# Reshaping a minibinder against a bacterial ACT domain protein

Our target was a bacterial amino acid-binding ACT domain-containing protein: MKNLAIKLDNKPGALAEMGEVLGNAGVSLEGGGVFVHNNIGVANFLVEDAEKGKKALESYGVEVFAVNEVLIQKLNQEVPGQLGKICRLMEKNNINIITQYSDHDNQLILVVDDYEKGKIVSENWSRGIY

Our starting design was a minibinder of 90 residues: SEAILALFDVNDPETQALIRLTRKLMREAFREALKRAKSGKEFAAIYARLFNGLLEKYVKDEREQEIGRALFKRASKNAPEVYDRIMADQ

Computed backbone of the complex, before any changes:
Amino acid sequence: MKNLAIKLDNKPGALAEMGEVLGNAGVSLEGGGVFVHNNIGVANFLVEDAEKGKKALESYGVEVFAVNEVLIQKLNQEVPGQLGKICRLMEKNNINIITQYSDHDNQLILVVDDYEKGKIVSENWSRGIY
Amino acid sequence: SEAILALFDVNDPETQALIRLTRKLMREAFREALKRAKSGKEFAAIYARLFNGLLEKYVKDEREQEIGRALFKRASKNAPEVYDRIMADQ
Repeated sequence: MKNLAIKLDNKPGALAEMGEVLGNAGVSLEGGGVFVHNNIGVANFLVEDAEKGKKALESYGVEVFAVNEVLIQKLNQEVPGQLGKICRLMEKNNINIITQYSDHDNQLILVVDDYEKGKIVSENWSRGIY
Repeated sequence: SEAILALFDVNDPETQALIRLTRKLMREAFREALKRAKSGKEFAAIYARLFNGLLEKYVKDEREQEIGRALFKRASKNAPEVYDRIMADQ
């Protein structure tokens, strides 16, 4: 699973076209979202085959900003403040969080600037070692 | 051919406008080529022909056309494979 970061026009139909291009190429979206910033749609989506998705989008004429590695972990949904806690652990390790969303299984998805350090923090979190 | 892309400042507003136009023309040509093609090879040929026709219609500067063609070539290099995946999922 990786993150696709996609540039969309801020116009009716842009997200529909993106979804149709990916769906026609056999790429399922497993989580993510779209936000408008400075009149540009910035889409981030979790996908299994990110290279297949990128090829389909670029061949159609939709810009892909990046294919990013992701950190995947669960938060204890019965404990408030879990997001703040893992995000503070990232900060204490000098890791910047670029993108955050949830997948369809309520897993926390993070894209970070330092994947290798972030991977260690994520693994320790999942093992209860922090 | 793709070397021309390395000579351009992608942050330049005129260059950004050309890139946006090129991508729009790609989407138009792609949709039409998909309707006509019966194989990945035929798709790539129709797609390139339609794109070049649109590029020549909307971009009059010869240097800008060369940039548009280079952008198309880079972005569309996997067009036969993309077509085959689309048809396999239909």

The site centred on the end of a target helix carrying K52, K55, S59 and Y60, and on the loop that followed at G61. Binder helix 2 lay against Y60 and G61 and reached the acidic D9 and E17. Helix 3 offered a hydrogen bond to S59, and helix 4 ran past K55 toward the target's N24 and G26.

Every structure and outcome here was computed, and nothing was measured at the bench. Each step made one mutation in the best design so far, which we will call the reference.

## Step 1: Q16Y

We begin on binder helix 2, where Q16 had no stable contact with the target. With tyrosine there, the design was inferior by the score, and the reference stood. The complex could not be modelled with confidence, so the contacts offered no explanation.

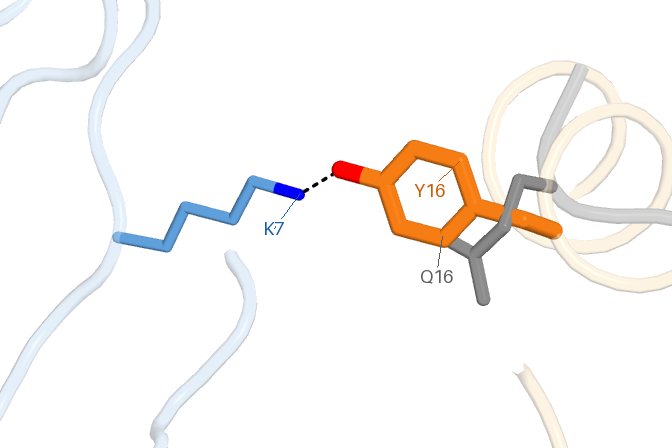
Q16Y near target K7, with the old side chain in gray, the new one in orange and the target in blue. Each close-up shows one of several predicted models, with close polar atoms joined by dashes; the text goes by what most predictions agree on, which may be fewer bonds.

## Step 2: A79L

On binder helix 4, A79 just grazed the target's S59. Changing it to leucine was expected to reduce affinity, so alanine stayed. No reliable binding arrangement emerged, perhaps because a larger side chain had too little room.

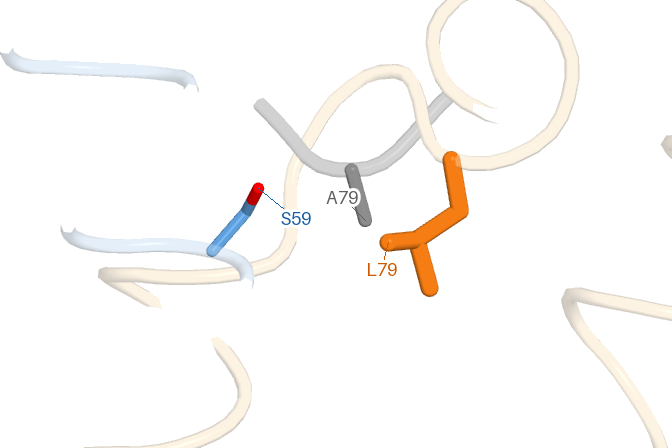
A79L beside target S59.

## Step 3: D89N

Near the binder's C terminus, D89 hydrogen-bonded to the backbone of target G26. Asparagine in its place was far superior by the score and gave us a new reference. N89 bonded to the backbone of target N24 instead, and binder E81 settled against target K55. An amide can donate hydrogen bonds to backbone carbonyls, which a charged aspartate cannot, and that probably suited this patch.

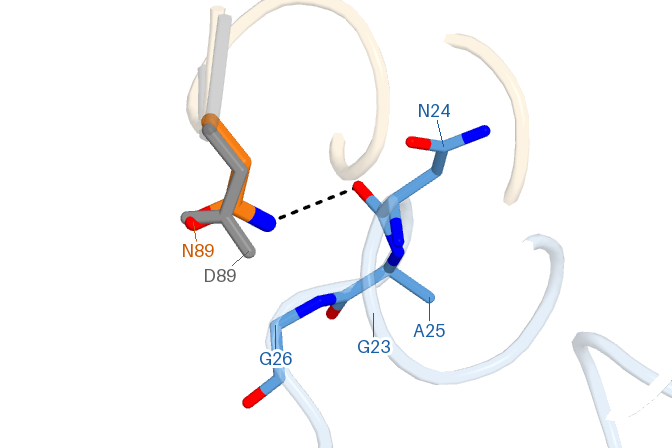
D89N with target G23, N24, A25 and G26.

## Step 4: Y47F

Y47, on binder helix 3, made a hydrogen bond to the backbone of target S59. Phenylalanine was expected to reduce affinity sharply and was not kept. The binder could no longer be placed confidently. Only a hydroxyl had been removed, which suggested that its bond helped anchor the interface.

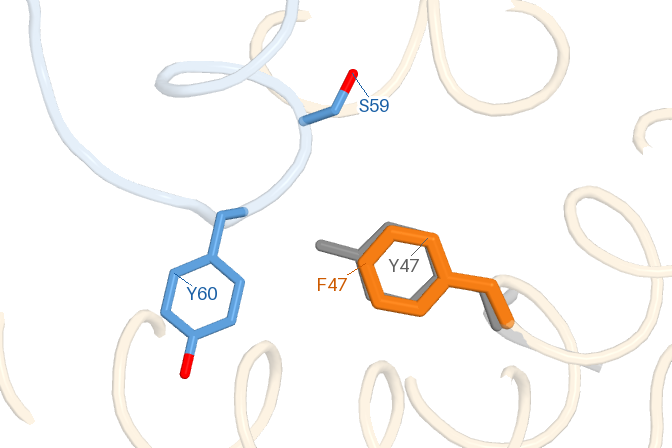
Y47F beside target S59 and Y60.

## Step 5: A75L

Back on binder helix 4, A75 shared a backbone-to-backbone hydrogen bond with target S59. Leucine here was expected to enhance affinity, and it joined N89 in the reference. L75 only brushed target E58 and S59, while binder R27 came near the like-charged target K11. Those contacts did not readily explain the gain.

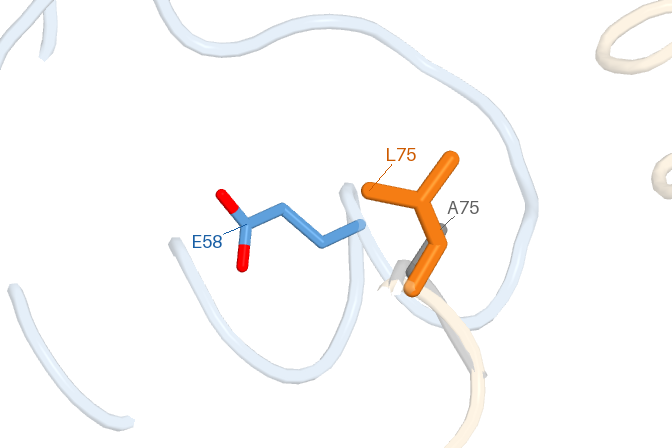
A75L next to target E58.

## Step 6: F30M

F30, on binder helix 2, rested against target S59 and Y60. The methionine variant was far inferior by the score and was dropped. It yielded no trustworthy model of the complex. Methionine is also hydrophobic, but a flexible chain was probably a poor substitute for a flat ring.

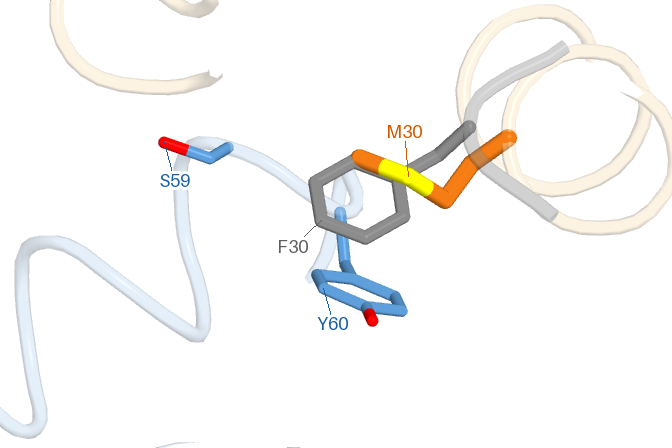
F30M with target S59 and Y60.

## Step 7: R85I

R85, on binder helix 4, lay against target A25 and K52, its positive charge close to the lysine's. Isoleucine was superior by the score and entered the reference. I85 kept both packing partners, and binder R27 no longer sat near target K11. The likely benefit was keeping the contact while shedding the repulsion.

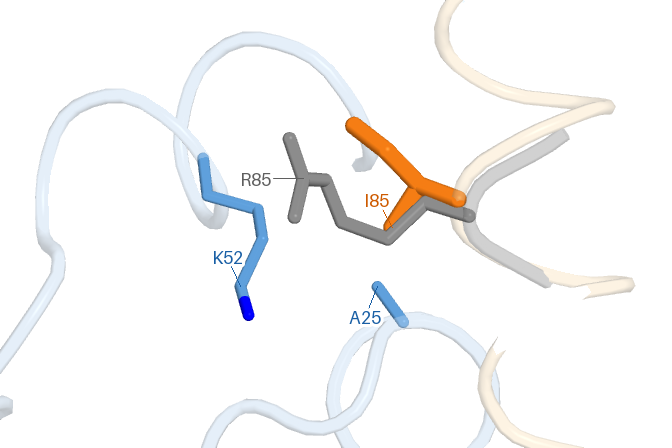
R85I with target A25 and K52.

## Step 8: A79L

Leucine was now tried at binder position 79 in the updated reference, where alanine still skimmed target S59. The mutation was expected to reduce affinity greatly, and A79 remained. L79 made no closer contact. Binder L75 gained packing with target E58, but N78 and E81 lost theirs with target K55, as did V82 with A56. The added bulk may have shifted helix 4.

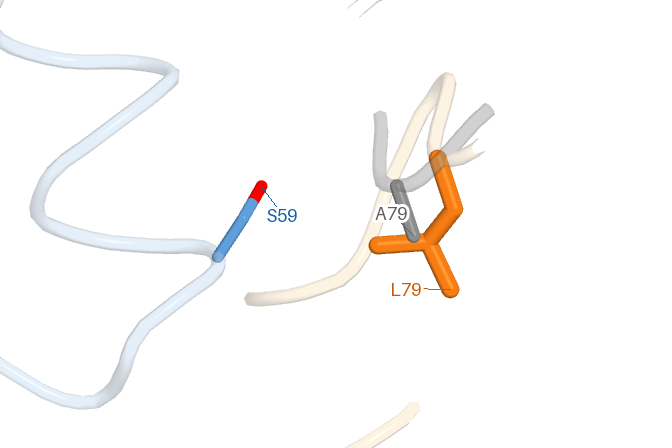
A79L and target S59.

## Step 9: Y47Q

Glutamine replaced binder Y47, the hydrogen-bond partner of the target's S59 backbone. This variant was inferior by the score and was set aside. Q47 scarcely reached S59, and binder R31 lost its packing against target Y60, although M26 gained some with S59. Apparently a polar group needed tyrosine's reach and rigidity to make that bond.

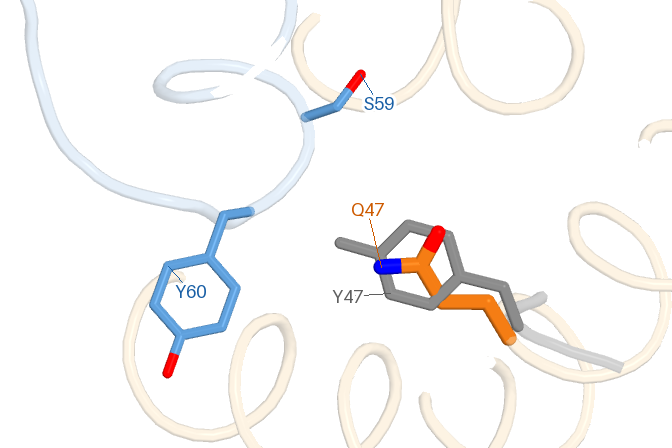
Y47Q near target S59 and Y60.

## Step 10: M26D

M26, on binder helix 2, sat against target G61. Aspartate there was expected to reduce affinity substantially, so methionine stayed. The binding mode became uncertain. Glycine leaves the backbone exposed, and pressing a charge against it would plausibly cost more than covering it with a nonpolar chain.

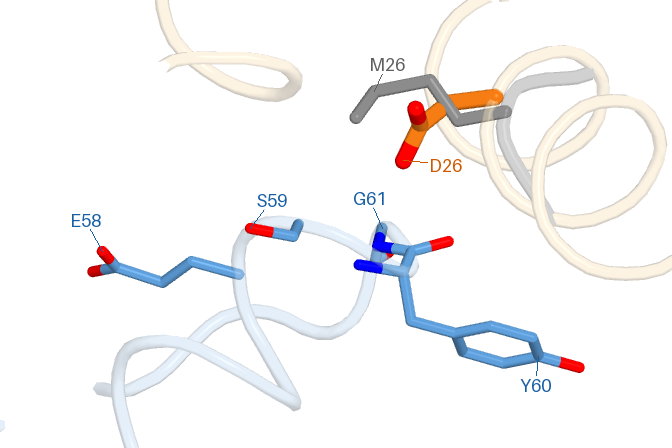
M26D, laid onto the earlier design's pose, with target E58, S59, Y60 and G61.

## Step 11: F30W

Next, tryptophan replaced binder F30 against target S59 and Y60. The result was about level by the score, and the reference was unchanged. W30 held both contacts. Binder M26 gained packing with target Y60, while R31 lost it and V82 lost its packing with S59. A larger ring seemed to fit without adding anything overall.

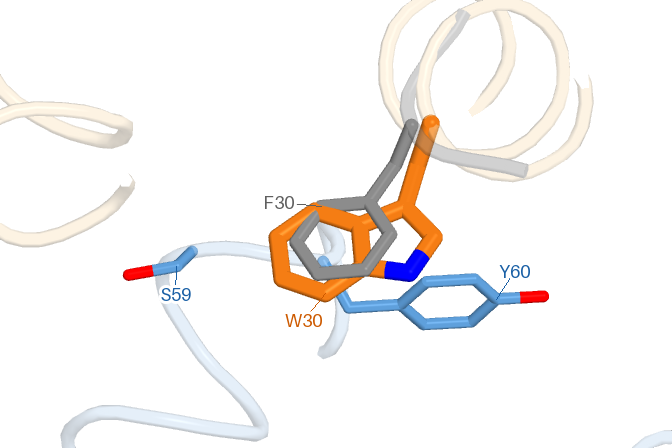
F30W against target S59 and Y60.

## Step 12: N78Y

N78, on binder helix 4, leaned on target K55. Tyrosine was expected to leave affinity much the same and was not adopted. Y78 leaned on the same lysine, and binder M26 picked up contact with target Y60. This position appeared to tolerate quite different side chains.

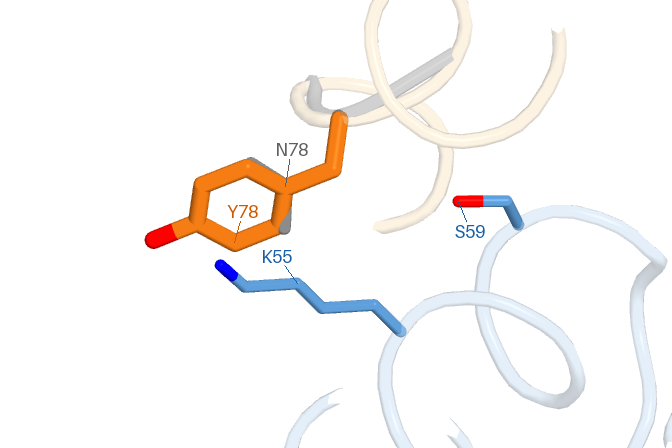
N78Y with target K55 and S59.

## Step 13: F30I

Binder F30, still in contact with target S59 and Y60, was changed to isoleucine. The design was far inferior by the score, and phenylalanine was retained. No dependable placement was found. As with methionine, hydrophobicity without an aromatic face seemed insufficient.

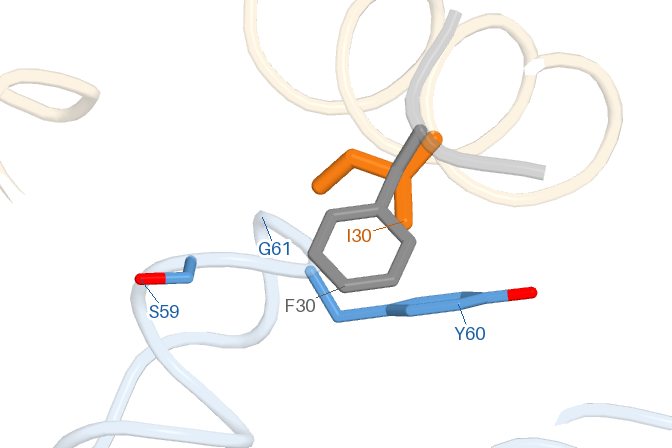
F30I near target S59, Y60 and G61.

## Step 14: R27H

Now consider R27, on binder helix 2. It formed salt bridges with target D9 and E17, lay across Y60 and G61, and hydrogen-bonded to their backbones. Histidine was expected to reduce affinity steeply and was not carried forward.

H27 made a hydrogen bond to E17 and touched Y60, but the salt bridges and backbone bonds were gone. New contacts from binder R23 to target G61 and from L75 to E58 did not compensate. Arginine's length and charge probably let it engage the acidic patch and the loop at once.

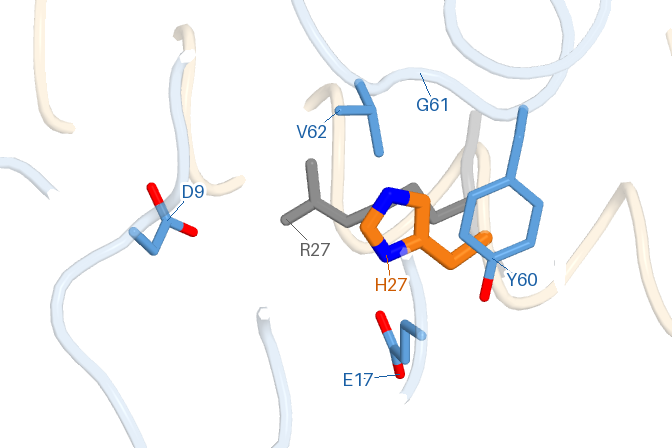
R27H among target D9, E17, Y60, G61 and V62.

## Step 15: R23Y

A helical turn away, binder R23 rested on target G61 and E63. The tyrosine variant was comparable by the score, so the reference held. Y23 covered the same residues, suggesting that packing mattered more here than positive charge.

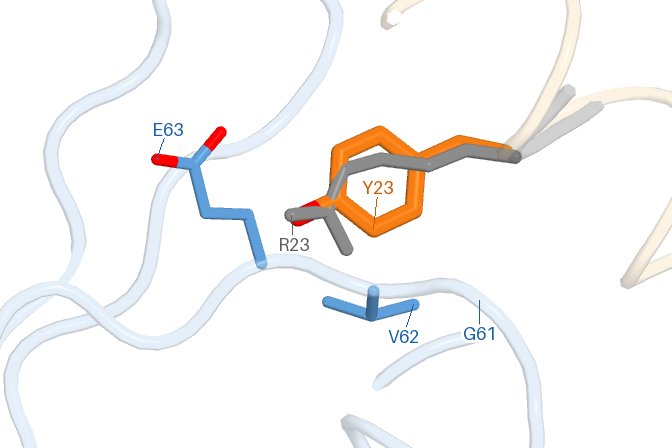
R23Y with target G61, V62 and E63.

## Step 16: R31E

Binder R31, also on helix 2, formed a salt bridge with target E17 and met Y60 through packing and a hydrogen bond. Reversing its charge with glutamate was expected to leave affinity about unchanged, and arginine stayed. E31 made no lasting target contact, while binder M26 gained packing with target S59 and Y60. Either that offset the loss, or R31 contributed less than its contacts implied.

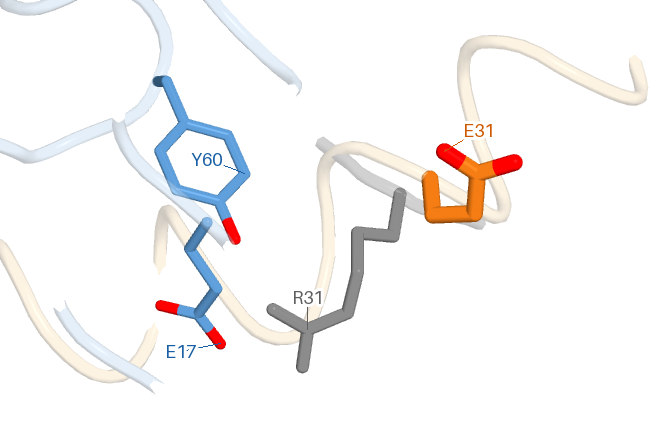
R31E near target E17 and Y60.

## Step 17: M26Q

Binder M26, the neighbour of target G61, became glutamine. This was far inferior by the score and was discarded. Yet Q26 hydrogen-bonded to the backbones of target E58 and S59 and lay against Y60 and G61. Binder R23 traded its G61 contact for a salt bridge with target E63. The contacts alone did not explain the drop, though the new bonds may not have repaid the cost of stripping water from an amide.

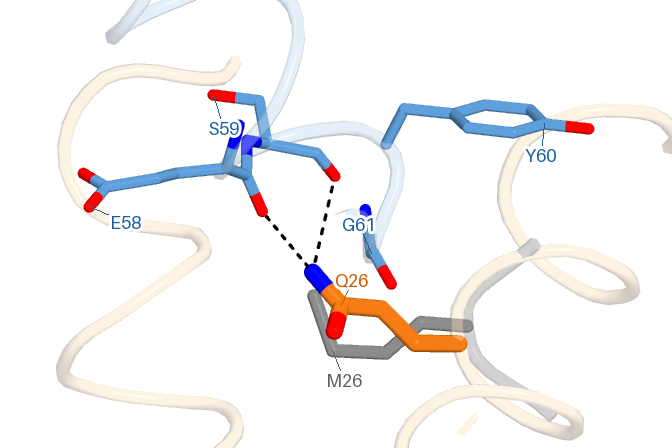
M26Q with target E58, S59, Y60 and G61.

## Step 18: L75K

L75, on binder helix 4, made only glancing contact with target E58 and S59. Lysine was expected to reduce affinity, so leucine was kept. K75 did form a salt bridge with E58. Such pairs compete with water, and this one may have been worth less than leucine's nonpolar bulk.

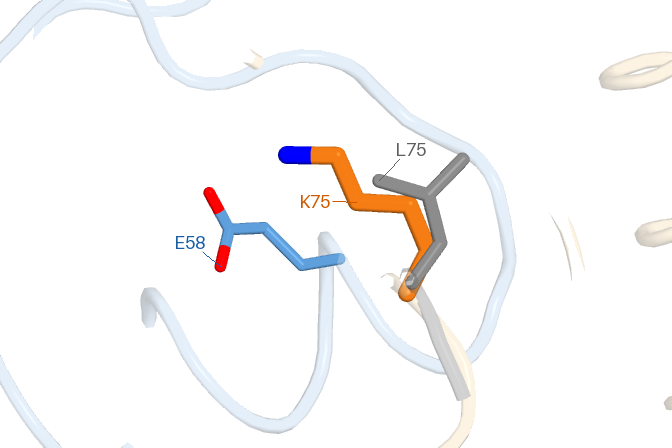
L75K beside target E58.

## Step 19: F30Y

Tyrosine added a hydroxyl to binder F30, where the ring met target S59 and Y60. The variant was roughly equal by the score, leaving the reference in place. Y30 kept the same contacts, consistent with a position that needed an aromatic ring but accepted several.

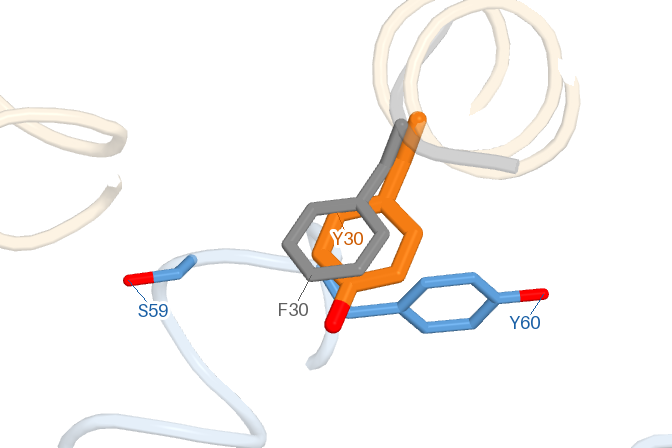
F30Y against target S59 and Y60.

## The best design: A75L+R85I+D89N

The best design overall had this sequence: SEAILALFDVNDPETQALIRLTRKLMREAFREALKRAKSGKEFAAIYARLFNGLLEKYVKDEREQEIGRALFKRLSKNAPEVYDIIMANQ

It was far superior to the start by the score, and its interface was predicted with confidence. All three retained mutations lay on helix 4, with D89N giving the largest predicted gain.

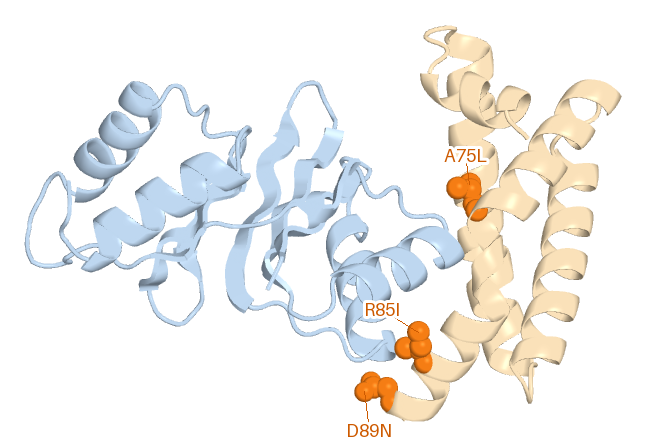
The final complex, with the target in pale blue, the binder in pale orange and the side chains that differ from the start as orange spheres.

## What this target wanted from a binder

Around the target's S59, Y60 and G61, the predictions favored four binder features: an aromatic ring at 30, nonpolar methionine at 26, tyrosine at 47 to bond with the backbone, and arginine at 27 to reach target D9 and E17.

Along binder helix 4, they favored leucine at 75, a small residue at 79, uncharged isoleucine at 85 beside target K52, and asparagine at 89 for the backbone of target G23 and N24. Binder E81, V82 and I86 also made contact but were never varied. Positions 23, 31 and 78 each tolerated the one replacement tried.

The predictions argued against losing the ring at binder position 30, the hydroxyl at 47 or the arginine at 27. They also disfavored polar residues at 26, bulk at 79, lysine at 75 and tyrosine at 16. And as M26Q and L75K showed us, a new hydrogen bond or salt bridge was no guarantee of higher predicted affinity.